Redesigning a minibinder against a Marispirochaeta thioesterase domain

The target is a thioesterase domain-containing protein from Marispirochaeta. Its site consists of an exposed beta-strand edge and a neighbouring helix, and the binder is an 80-residue miniprotein. All structures and binding effects here are computed, not measured.

Target sequence: MEHRCTLSVRSYELDNYGHVNNAVYLNYLEYARHQFLNDTGFPYENLRREGFGLYVARVDIRYIKPAFLEDQLVIVSELTGMGRVKGSVRQMILRGDELIAEARVDFATVNGSGRPASMPEEARKAWTAAEALKSSER

Starting binder: GIEKEAVAEEENENGEKVRARIRRFRDEDGRPLVARLVATAEGEMNQTFPAEGDGEEHARNLVSRFNAPPLLAFFLEFLQ

Structure prediction before any mutation:
Amino acid sequence: MEHRCTLSVRSYELDNYGHVNNAVYLNYLEYARHQFLNDTGFPYENLRREGFGLYVARVDIRYIKPAFLEDQLVIVSELTGMGRVKGSVRQMILRGDELIAEARVDFATVNGSGRPASMPEEARKAWTAAEALKSSER
Amino acid sequence: GIEKEAVAEEENENGEKVRARIRRFRDEDGRPLVARLVATAEGEMNQTFPAEGDGEEHARNLVSRFNAPPLLAFFLEFLQ
Repeated sequence: MEHRCTLSVRSYELDNYGHVNNAVYLNYLEYARHQFLNDTGFPYENLRREGFGLYVARVDIRYIKPAFLEDQLVIVSELTGMGRVKGSVRQMILRGDELIAEARVDFATVNGSGRPASMPEEARKAWTAAEALKSSER
Repeated sequence: GIEKEAVAEEENENGEKVRARIRRFRDEDGRPLVARLVATAEGEMNQTFPAEGDGEEHARNLVSRFNAPPLLAFFLEFLQ
């Protein structure tokens, strides 16, 4: 099941060569993960209110093609693993049919002190259930 | 597989020196790639770029001195 969100490249996101800065790709991926959670029955704000956060433990990203001013990008996100504490998301950045970047993000649920903690069961259920429901929509 | 590996020093967002492992390899289609791995106690960042190019001017995609954001900054943002 895939979640999709869109954005347009803005001028301040470019380097001196007119390409989207490599670090900005990471911001796009984070934005997309946030939108994915907001589209579930357990948004990120609910997680924060319960005293939890998501800690990104590993990012593996491939920069395949440059992106340019006013490109219309689609960021595709798919939950590929979900345990009690840890999960994984596969993400792609597309321009039309072109693959611009591809990534895997491994994360962990942490409590208010920053230590690993089991995520709320409601969050885990909502995020896995929303993945299935989203893939069934047109 | 990894064809070559090197180490470079880089500076994170907090001004701290970190070590990046630079690896050159080919993908399944034989295209040359370069990857940067920065690993700390807080997490790992692996970034892979095309290494192919028409001469030296395209080798700029081989970012051996890219300042990767510290993973701690990612952590703090998720906590707030």

In the starting model, the binder's fourth strand pairs with that edge. Glu44, Asn46 and Thr48 form backbone hydrogen bonds with target Ala57, Val59, Ile61 and Tyr63, while Met45, Gln47 and Phe49 add side-chain packing. Below, target residues are always marked as such, and all others are the binder's. Each mutant is compared with its parent, the best design so far.

1. What happens to binding with p.Pro50Leu/p.Arg60Phe/p.Phe78Tyr? Result: predicted binding gets much weaker. Pro50, on the pairing strand, grazes target Tyr63 and Ile64, while the helical Arg60 and Phe78 have no stable contacts. The mutant cannot be placed reliably, and these sparse contacts do not explain why.

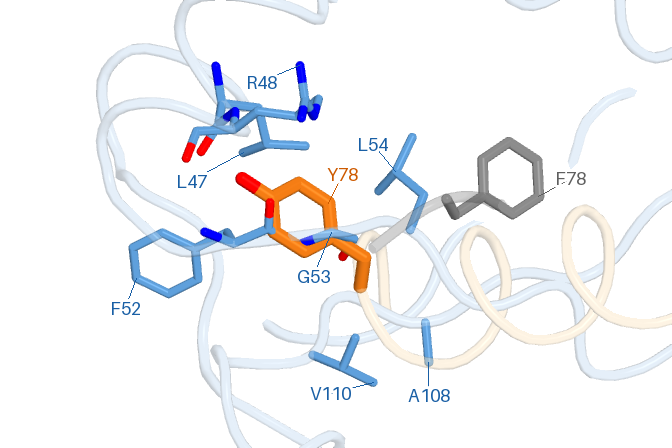
The p.Phe78Tyr replacement on the parent's pose near target Phe52 and Leu54, with the old side chain gray, the new one orange and target residues blue. Dashes in these pictures mark polar contacts in a single prediction; the description keeps to bonds found in a majority of the models.

2. If we order p.Glu42Ala/p.Arg60Ile/p.Phe75Val, should we expect better or worse binding? Result: neither; the prediction is about the same. Ala42 keeps the loop's backbone hydrogen bond to target Tyr55, which needs no glutamate side chain. The pose shifts and Val75, in the second helix, gains packing against target Tyr55 and Ala57, while Ile60 stays unengaged. We keep the parent.

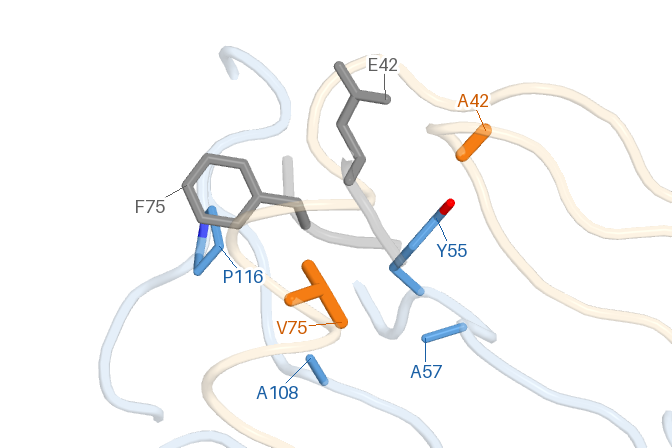
The p.Phe75Val/p.Glu42Ala replacements near target Tyr55 and Ala57, with the parent laid onto the new pose.

3. Is p.Gly43Pro/p.Phe49Trp/p.Glu77Arg harmful or helpful? Result: very harmful to the modelled complex. In the parent, Gly43 brushes target Tyr55 and Ala57, Phe49 rests against target Tyr63, and the helical Glu77 has no steady partner. No credible pose remains, possibly because proline restricts the loop leading into the pairing strand.

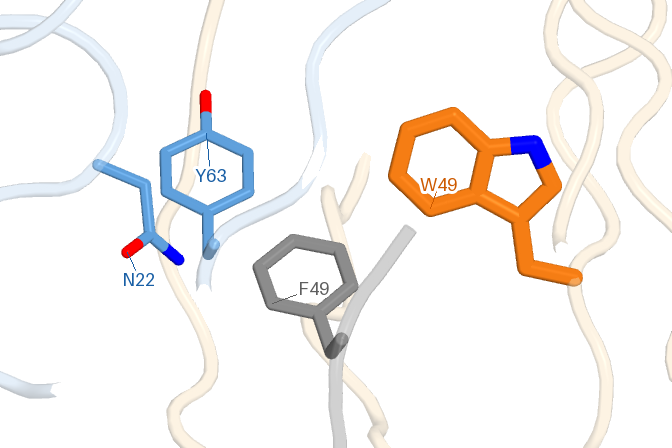
The p.Phe49Trp replacement on the parent's pose, beside target Asn22 and Tyr63.

4. In which direction does p.Glu42Trp/p.Thr48Leu/p.Pro50Val push binding? Result: sharply downward in the prediction. Positions 42 and 50 flank the paired segment, and Thr48 lies within it, against target Arg62. Losing threonine, a good strand former, may contribute, but the mutant has no dependable pose to inspect.

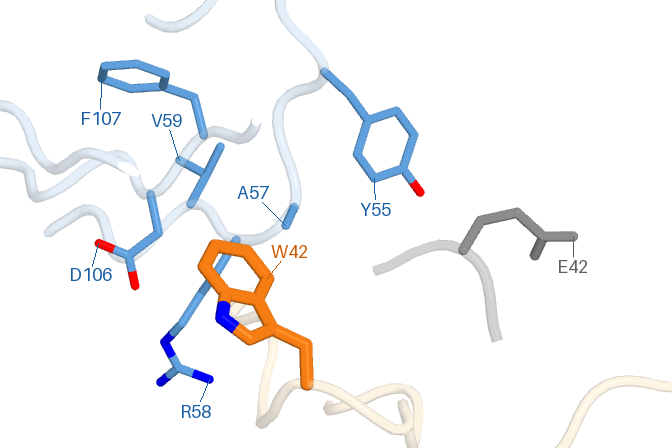
The p.Glu42Trp replacement on the parent's pose, near target Tyr55 and Ala57.

5. Does p.Asp27Glu/p.Thr48Ala/p.Gln80Glu cost us anything? Result: yes, a great deal of predicted binding. Asp27, in the second strand, only skims target Arg62, and the terminal Gln80 makes no lasting contact. That leaves Thr48 as the likeliest cause of the now uncertain pose, since alanine offers target Arg62 less packing surface.

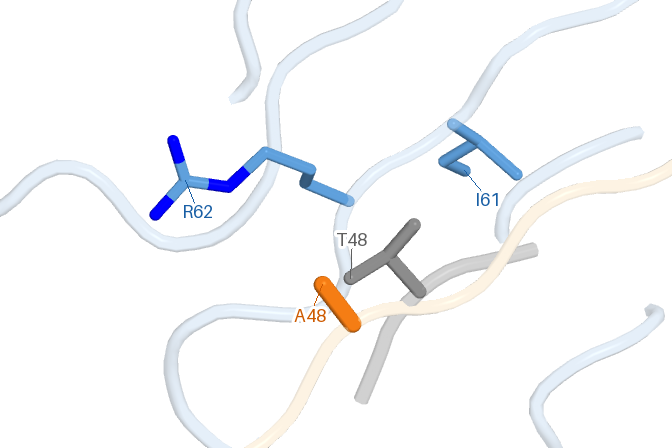
The p.Thr48Ala replacement on the parent's pose, beside target Ile61 and Arg62.

6. What happens if we go with p.Gly43Met/p.Arg60Val/p.Pro69Met? Result: computed binding becomes far weaker. Of these residues, only Gly43 reaches the target, and lightly, while Arg60 and Pro69 sit in the helices. The contacts do not explain why the mutant finds no clear binding mode.

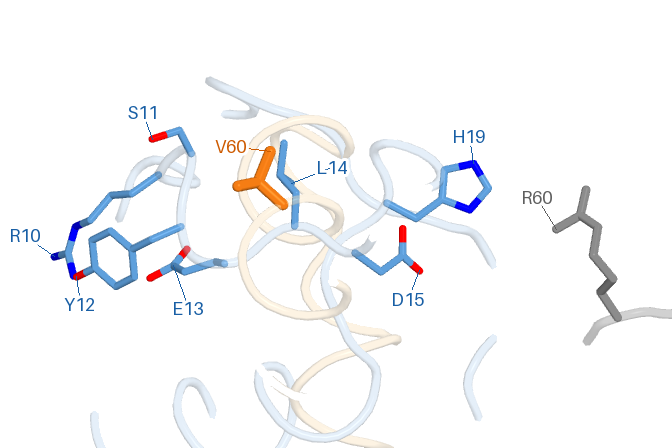
The p.Arg60Val replacement on the parent's pose, near target Tyr12, Glu13 and Asp15.

7. Should we expect p.Glu11Lys/p.Asn14Asp/p.His58Phe to bind better or worse than the parent? Result: better; predicted binding improves. The replacements lie in the first strand, a loop and the first helix, and none holds a target contact before or after. The pose shifts, so the benefit may be indirect. This mutant becomes the parent.

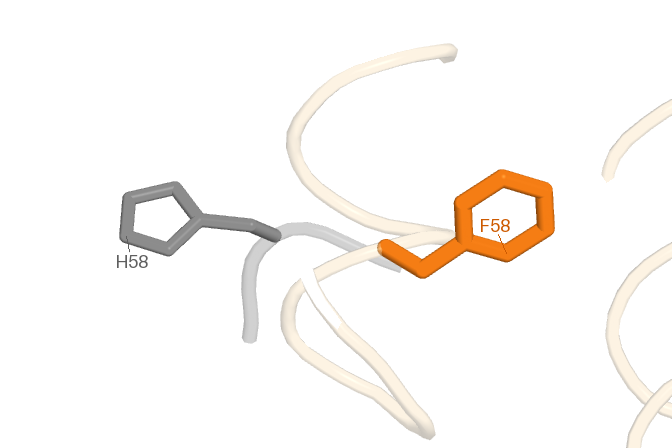
The p.His58Phe replacement, with the previous parent laid onto the new pose and no target residue close enough to draw.

8. Does p.Gly43Val/p.Gln47Trp/p.Arg65Phe harm or help the complex? Result: it is predicted to do severe harm. Gln47 lies against target Ile61 and Tyr63 and hydrogen-bonds to the latter, whereas the helical Arg65 has no steady contact. Tryptophan may be too bulky here, or valine may strain the loop, but there is no trustworthy pose to check.

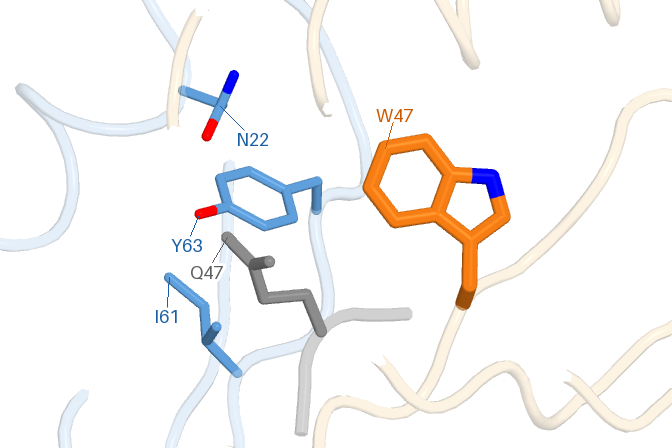
The p.Gln47Trp replacement on the parent's pose, among target Asn22, Ile61 and Tyr63.

9. Which way does p.Glu42Trp/p.Asn46Asp/p.Ser64Lys move binding? Result: steeply downward in the model. Asn46 hydrogen-bonds to target Asp60, so aspartate would replace a donor with a probably repulsive negative charge. The pose is unresolved, and the replacements beside target Tyr55 (position 42) and target Tyr17 (position 64) may share the blame.

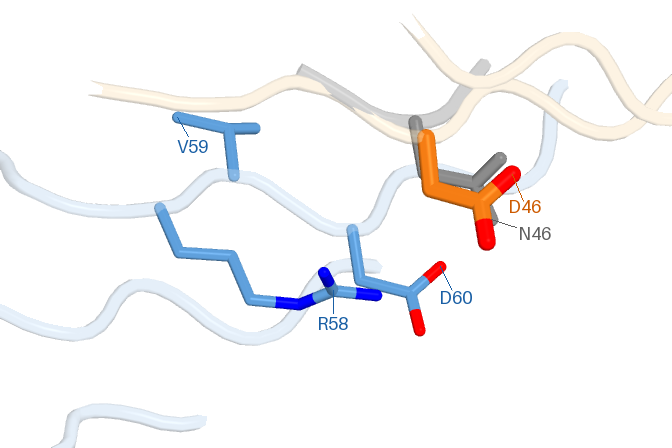
The p.Asn46Asp replacement beside target Arg58, Val59 and Asp60.

10. Is there a binding cost to p.Gly43Gln/p.Gln47Met/p.Asn61Ser? Result: no, there is a predicted gain. Gln43 hydrogen-bonds to the backbone of target Val56, and Ser61, in the first helix, to target Asn22. Met47 gives up a hydrogen bond but stays against target Ile61 and Tyr63, a surface that plausibly suits a flexible, nonpolar chain. As the pose shifts, Phe58 meets target Asn22, Phe49 eases off target Tyr63, and Glu57 approaches the like-charged target Asp15. All three replacements carry forward.

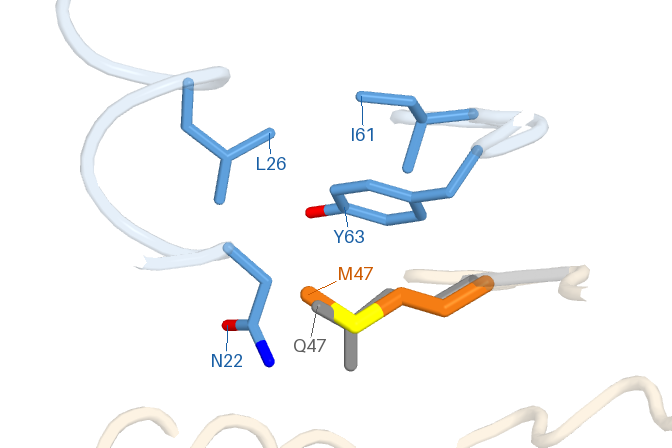
The p.Gln47Met replacement among target Asn22, Leu26, Ile61 and Tyr63.

11. What does p.Glu42Lys/p.Glu57Gln/p.Phe58His do to binding? Result: modelled binding weakens greatly. The parent's Phe58 leans on target Asn22 and Tyr63, and a smaller, more polar histidine may serve poorly there. Gln57 should ease repulsion from target Asp15, yet together with His58 and the loop's Lys42 it yields no convincing pose.

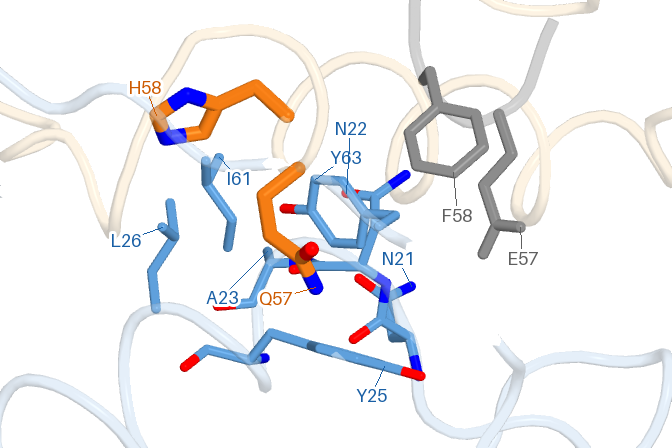
The p.Glu57Gln/p.Phe58His replacements on the parent's pose, near target Asn22 and Tyr63.

12. If we order p.Thr48Val/p.Phe49Trp/p.Glu57Lys, is it likely to bind better or worse? Result: far worse, by prediction. The contacts look attractive: Val48 preserves strand pairing, Trp49 presses against target Tyr63, and Lys57 forms a salt bridge with target Asp15. However, positions 57 and 61 both lose their hydrogen bonds to target Asn22, which may matter more.

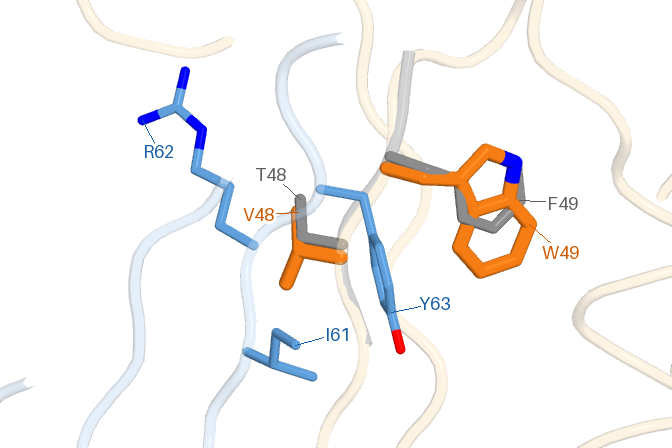
The p.Thr48Val/p.Phe49Trp replacements beside target Ile61, Arg62 and Tyr63.

13. Is p.Glu44Tyr/p.Asn46Met/p.Thr48Trp harmful or helpful? Result: very harmful to computed binding. The parent's side chains here face target Arg58, Asp60 and Arg62. Larger, more hydrophobic residues probably suit this charged row poorly, giving up Glu44's salt bridge and Asn46's side-chain hydrogen bond. No reliable complex emerges.

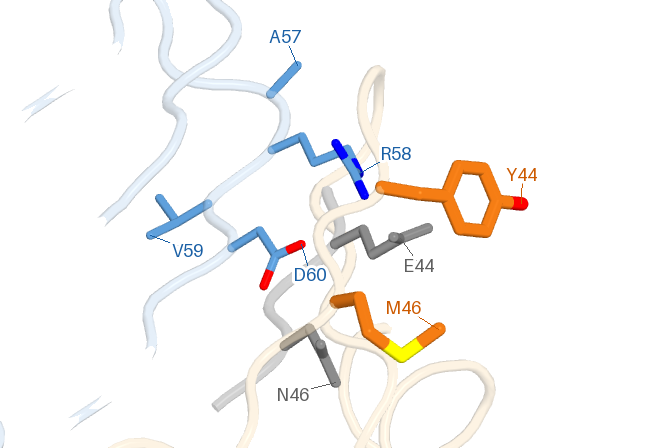
The p.Glu44Tyr/p.Asn46Met replacements on the parent's pose, opposite target Arg58 and Asp60.

14. In which direction does p.Glu42Ile/p.Pro50Leu/p.Arg65Met push binding? Result: far downward in the prediction. Glu42 holds target Tyr55 through a backbone bond, Pro50 grazes target Tyr63 and Ile64, and Arg65 just reaches target Leu26. The pose becomes uncertain, as in mutants 1 and 4, hinting that Pro50 helps shape the strand's end.

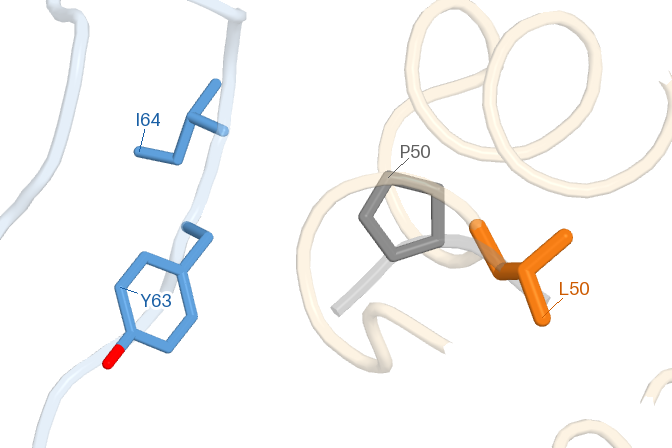
The p.Pro50Leu replacement beside target Tyr63 and Ile64.

15. Does p.Leu33Ala/p.Asn46Tyr/p.Glu57Ser cost us anything? Result: yes, predicted binding falls heavily. Leu33, in the third strand, only brushes target Arg62, and Ser57 removes a charge near target Asp15. Tyrosine may disrupt the close polar fit of Asn46 with target Asp60, though no firm pose confirms this.

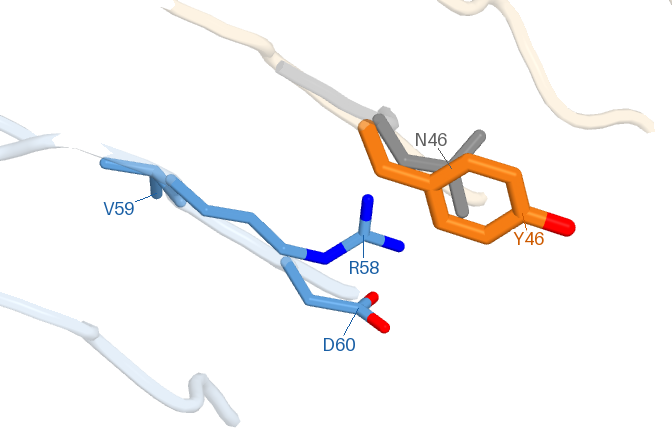
The p.Asn46Tyr replacement beside target Arg58, Val59 and Asp60.

16. What happens with p.Arg24Lys/p.Glu57Ser/p.Arg65Ile? Result: predicted binding improves. Ser57 hydrogen-bonds to target Asn22 without placing a negative charge beside target Asp15. Lys24, in the second strand, remains unengaged, and Ile65 only skims target Leu26, as arginine did. Serine is the plausible contributor, although it is not tested alone and does not rescue mutant 15. This mutant becomes the parent.

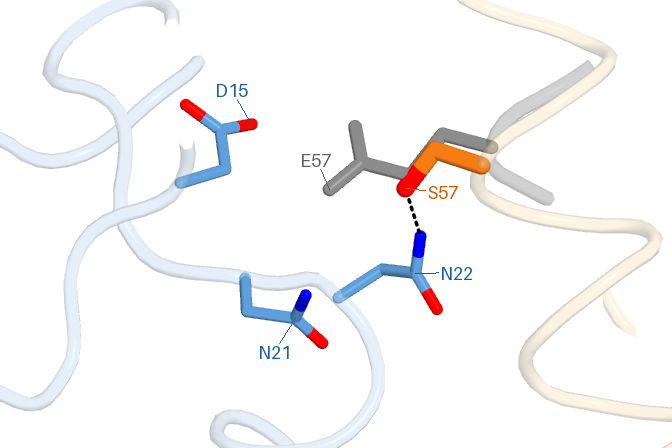
The p.Glu57Ser replacement near target Asp15, Asn21 and Asn22.

17. Would p.Glu44Trp/p.Thr48Gln/p.Pro50Tyr bind better or worse than the parent? Result: much worse, according to the model. Tryptophan cannot keep Glu44's salt bridge to target Arg58, and the same strand loses both Pro50 and the threonine facing target Arg62. Any of these could explain the lack of a settled pose.

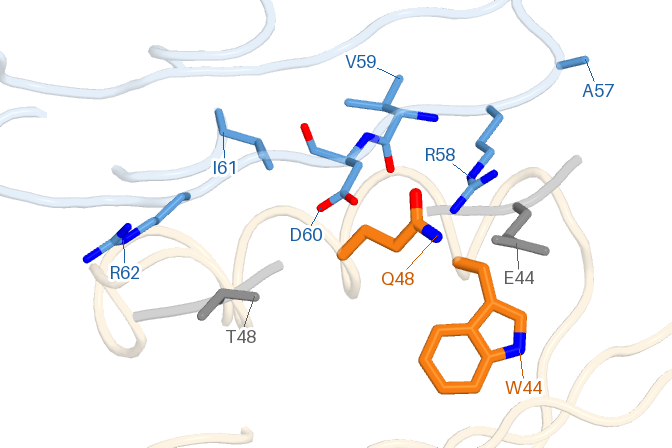
The p.Thr48Gln/p.Glu44Trp replacements on the parent's pose, opposite target Arg58 and Arg62.

18. Does p.Arg31Glu/p.Leu33Met/p.Met45Ile harm or help? Result: it greatly harms predicted binding. Met45 reaches target Leu26 and Val59, but the shorter, branched isoleucine keeps only the latter. Ser57 and Ser61 also lose their bonds to target Asn22, suggesting a looser grip on the target helix. Gained contacts, Gln43 with target Val56 and Ser57 with target Tyr17, apparently fail to compensate. In the third strand, Glu31 stays unengaged and Met33 grazes target Arg62.

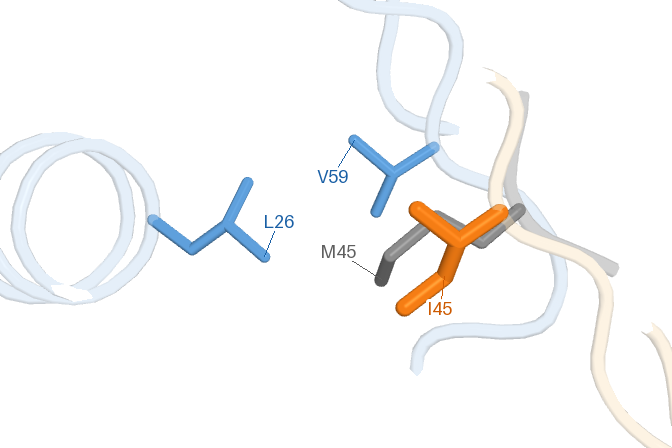
The p.Met45Ile replacement beside target Leu26 and Val59.

The best design is mutant 16, which is predicted to bind far better than the start. It carries p.Glu11Lys/p.Asn14Asp/p.Arg24Lys/p.Gly43Gln/p.Gln47Met/p.Glu57Ser/p.His58Phe/p.Asn61Ser/p.Arg65Ile.

Final binder: GIEKEAVAEEKNEDGEKVRARIRKFRDEDGRPLVARLVATAEQEMNMTFPAEGDGESFARSLVSIFNAPPLLAFFLEFLQ

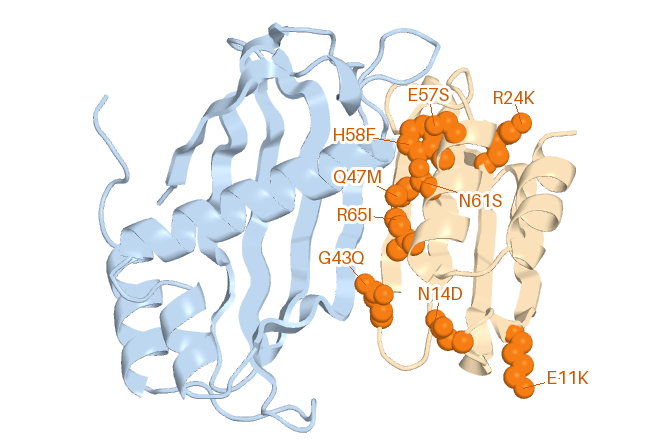
The final complex, with the target pale blue, the binder pale orange and side chains that differ from the start as orange spheres.

What does this target want? Replacements always come in groups here, so single-position lessons are inferences. The predictions favor a strand paired with the target's edge, with polar side chains along its charged row: Glu44 for target Arg58, Asn46 for target Asp60 and Thr48 for target Arg62. On the strand's other face they favor flexible, nonpolar chains, with Met45 against target Leu26 and Val59, and Met47 against target Ile61 and Tyr63. Position 42 adds a backbone bond to target Tyr55.

In the binder's first helix, the predictions favor an aromatic Phe58 against target Asn22 and Tyr63, and small, neutral serines at 57 and 61 that hydrogen-bond to target Asn22. They disfavor designs that put bulky residues at 42, 44, 46 or 48, set an acid opposite target Asp60, replace Pro50, shorten Met45 or give up the bonds to target Asn22.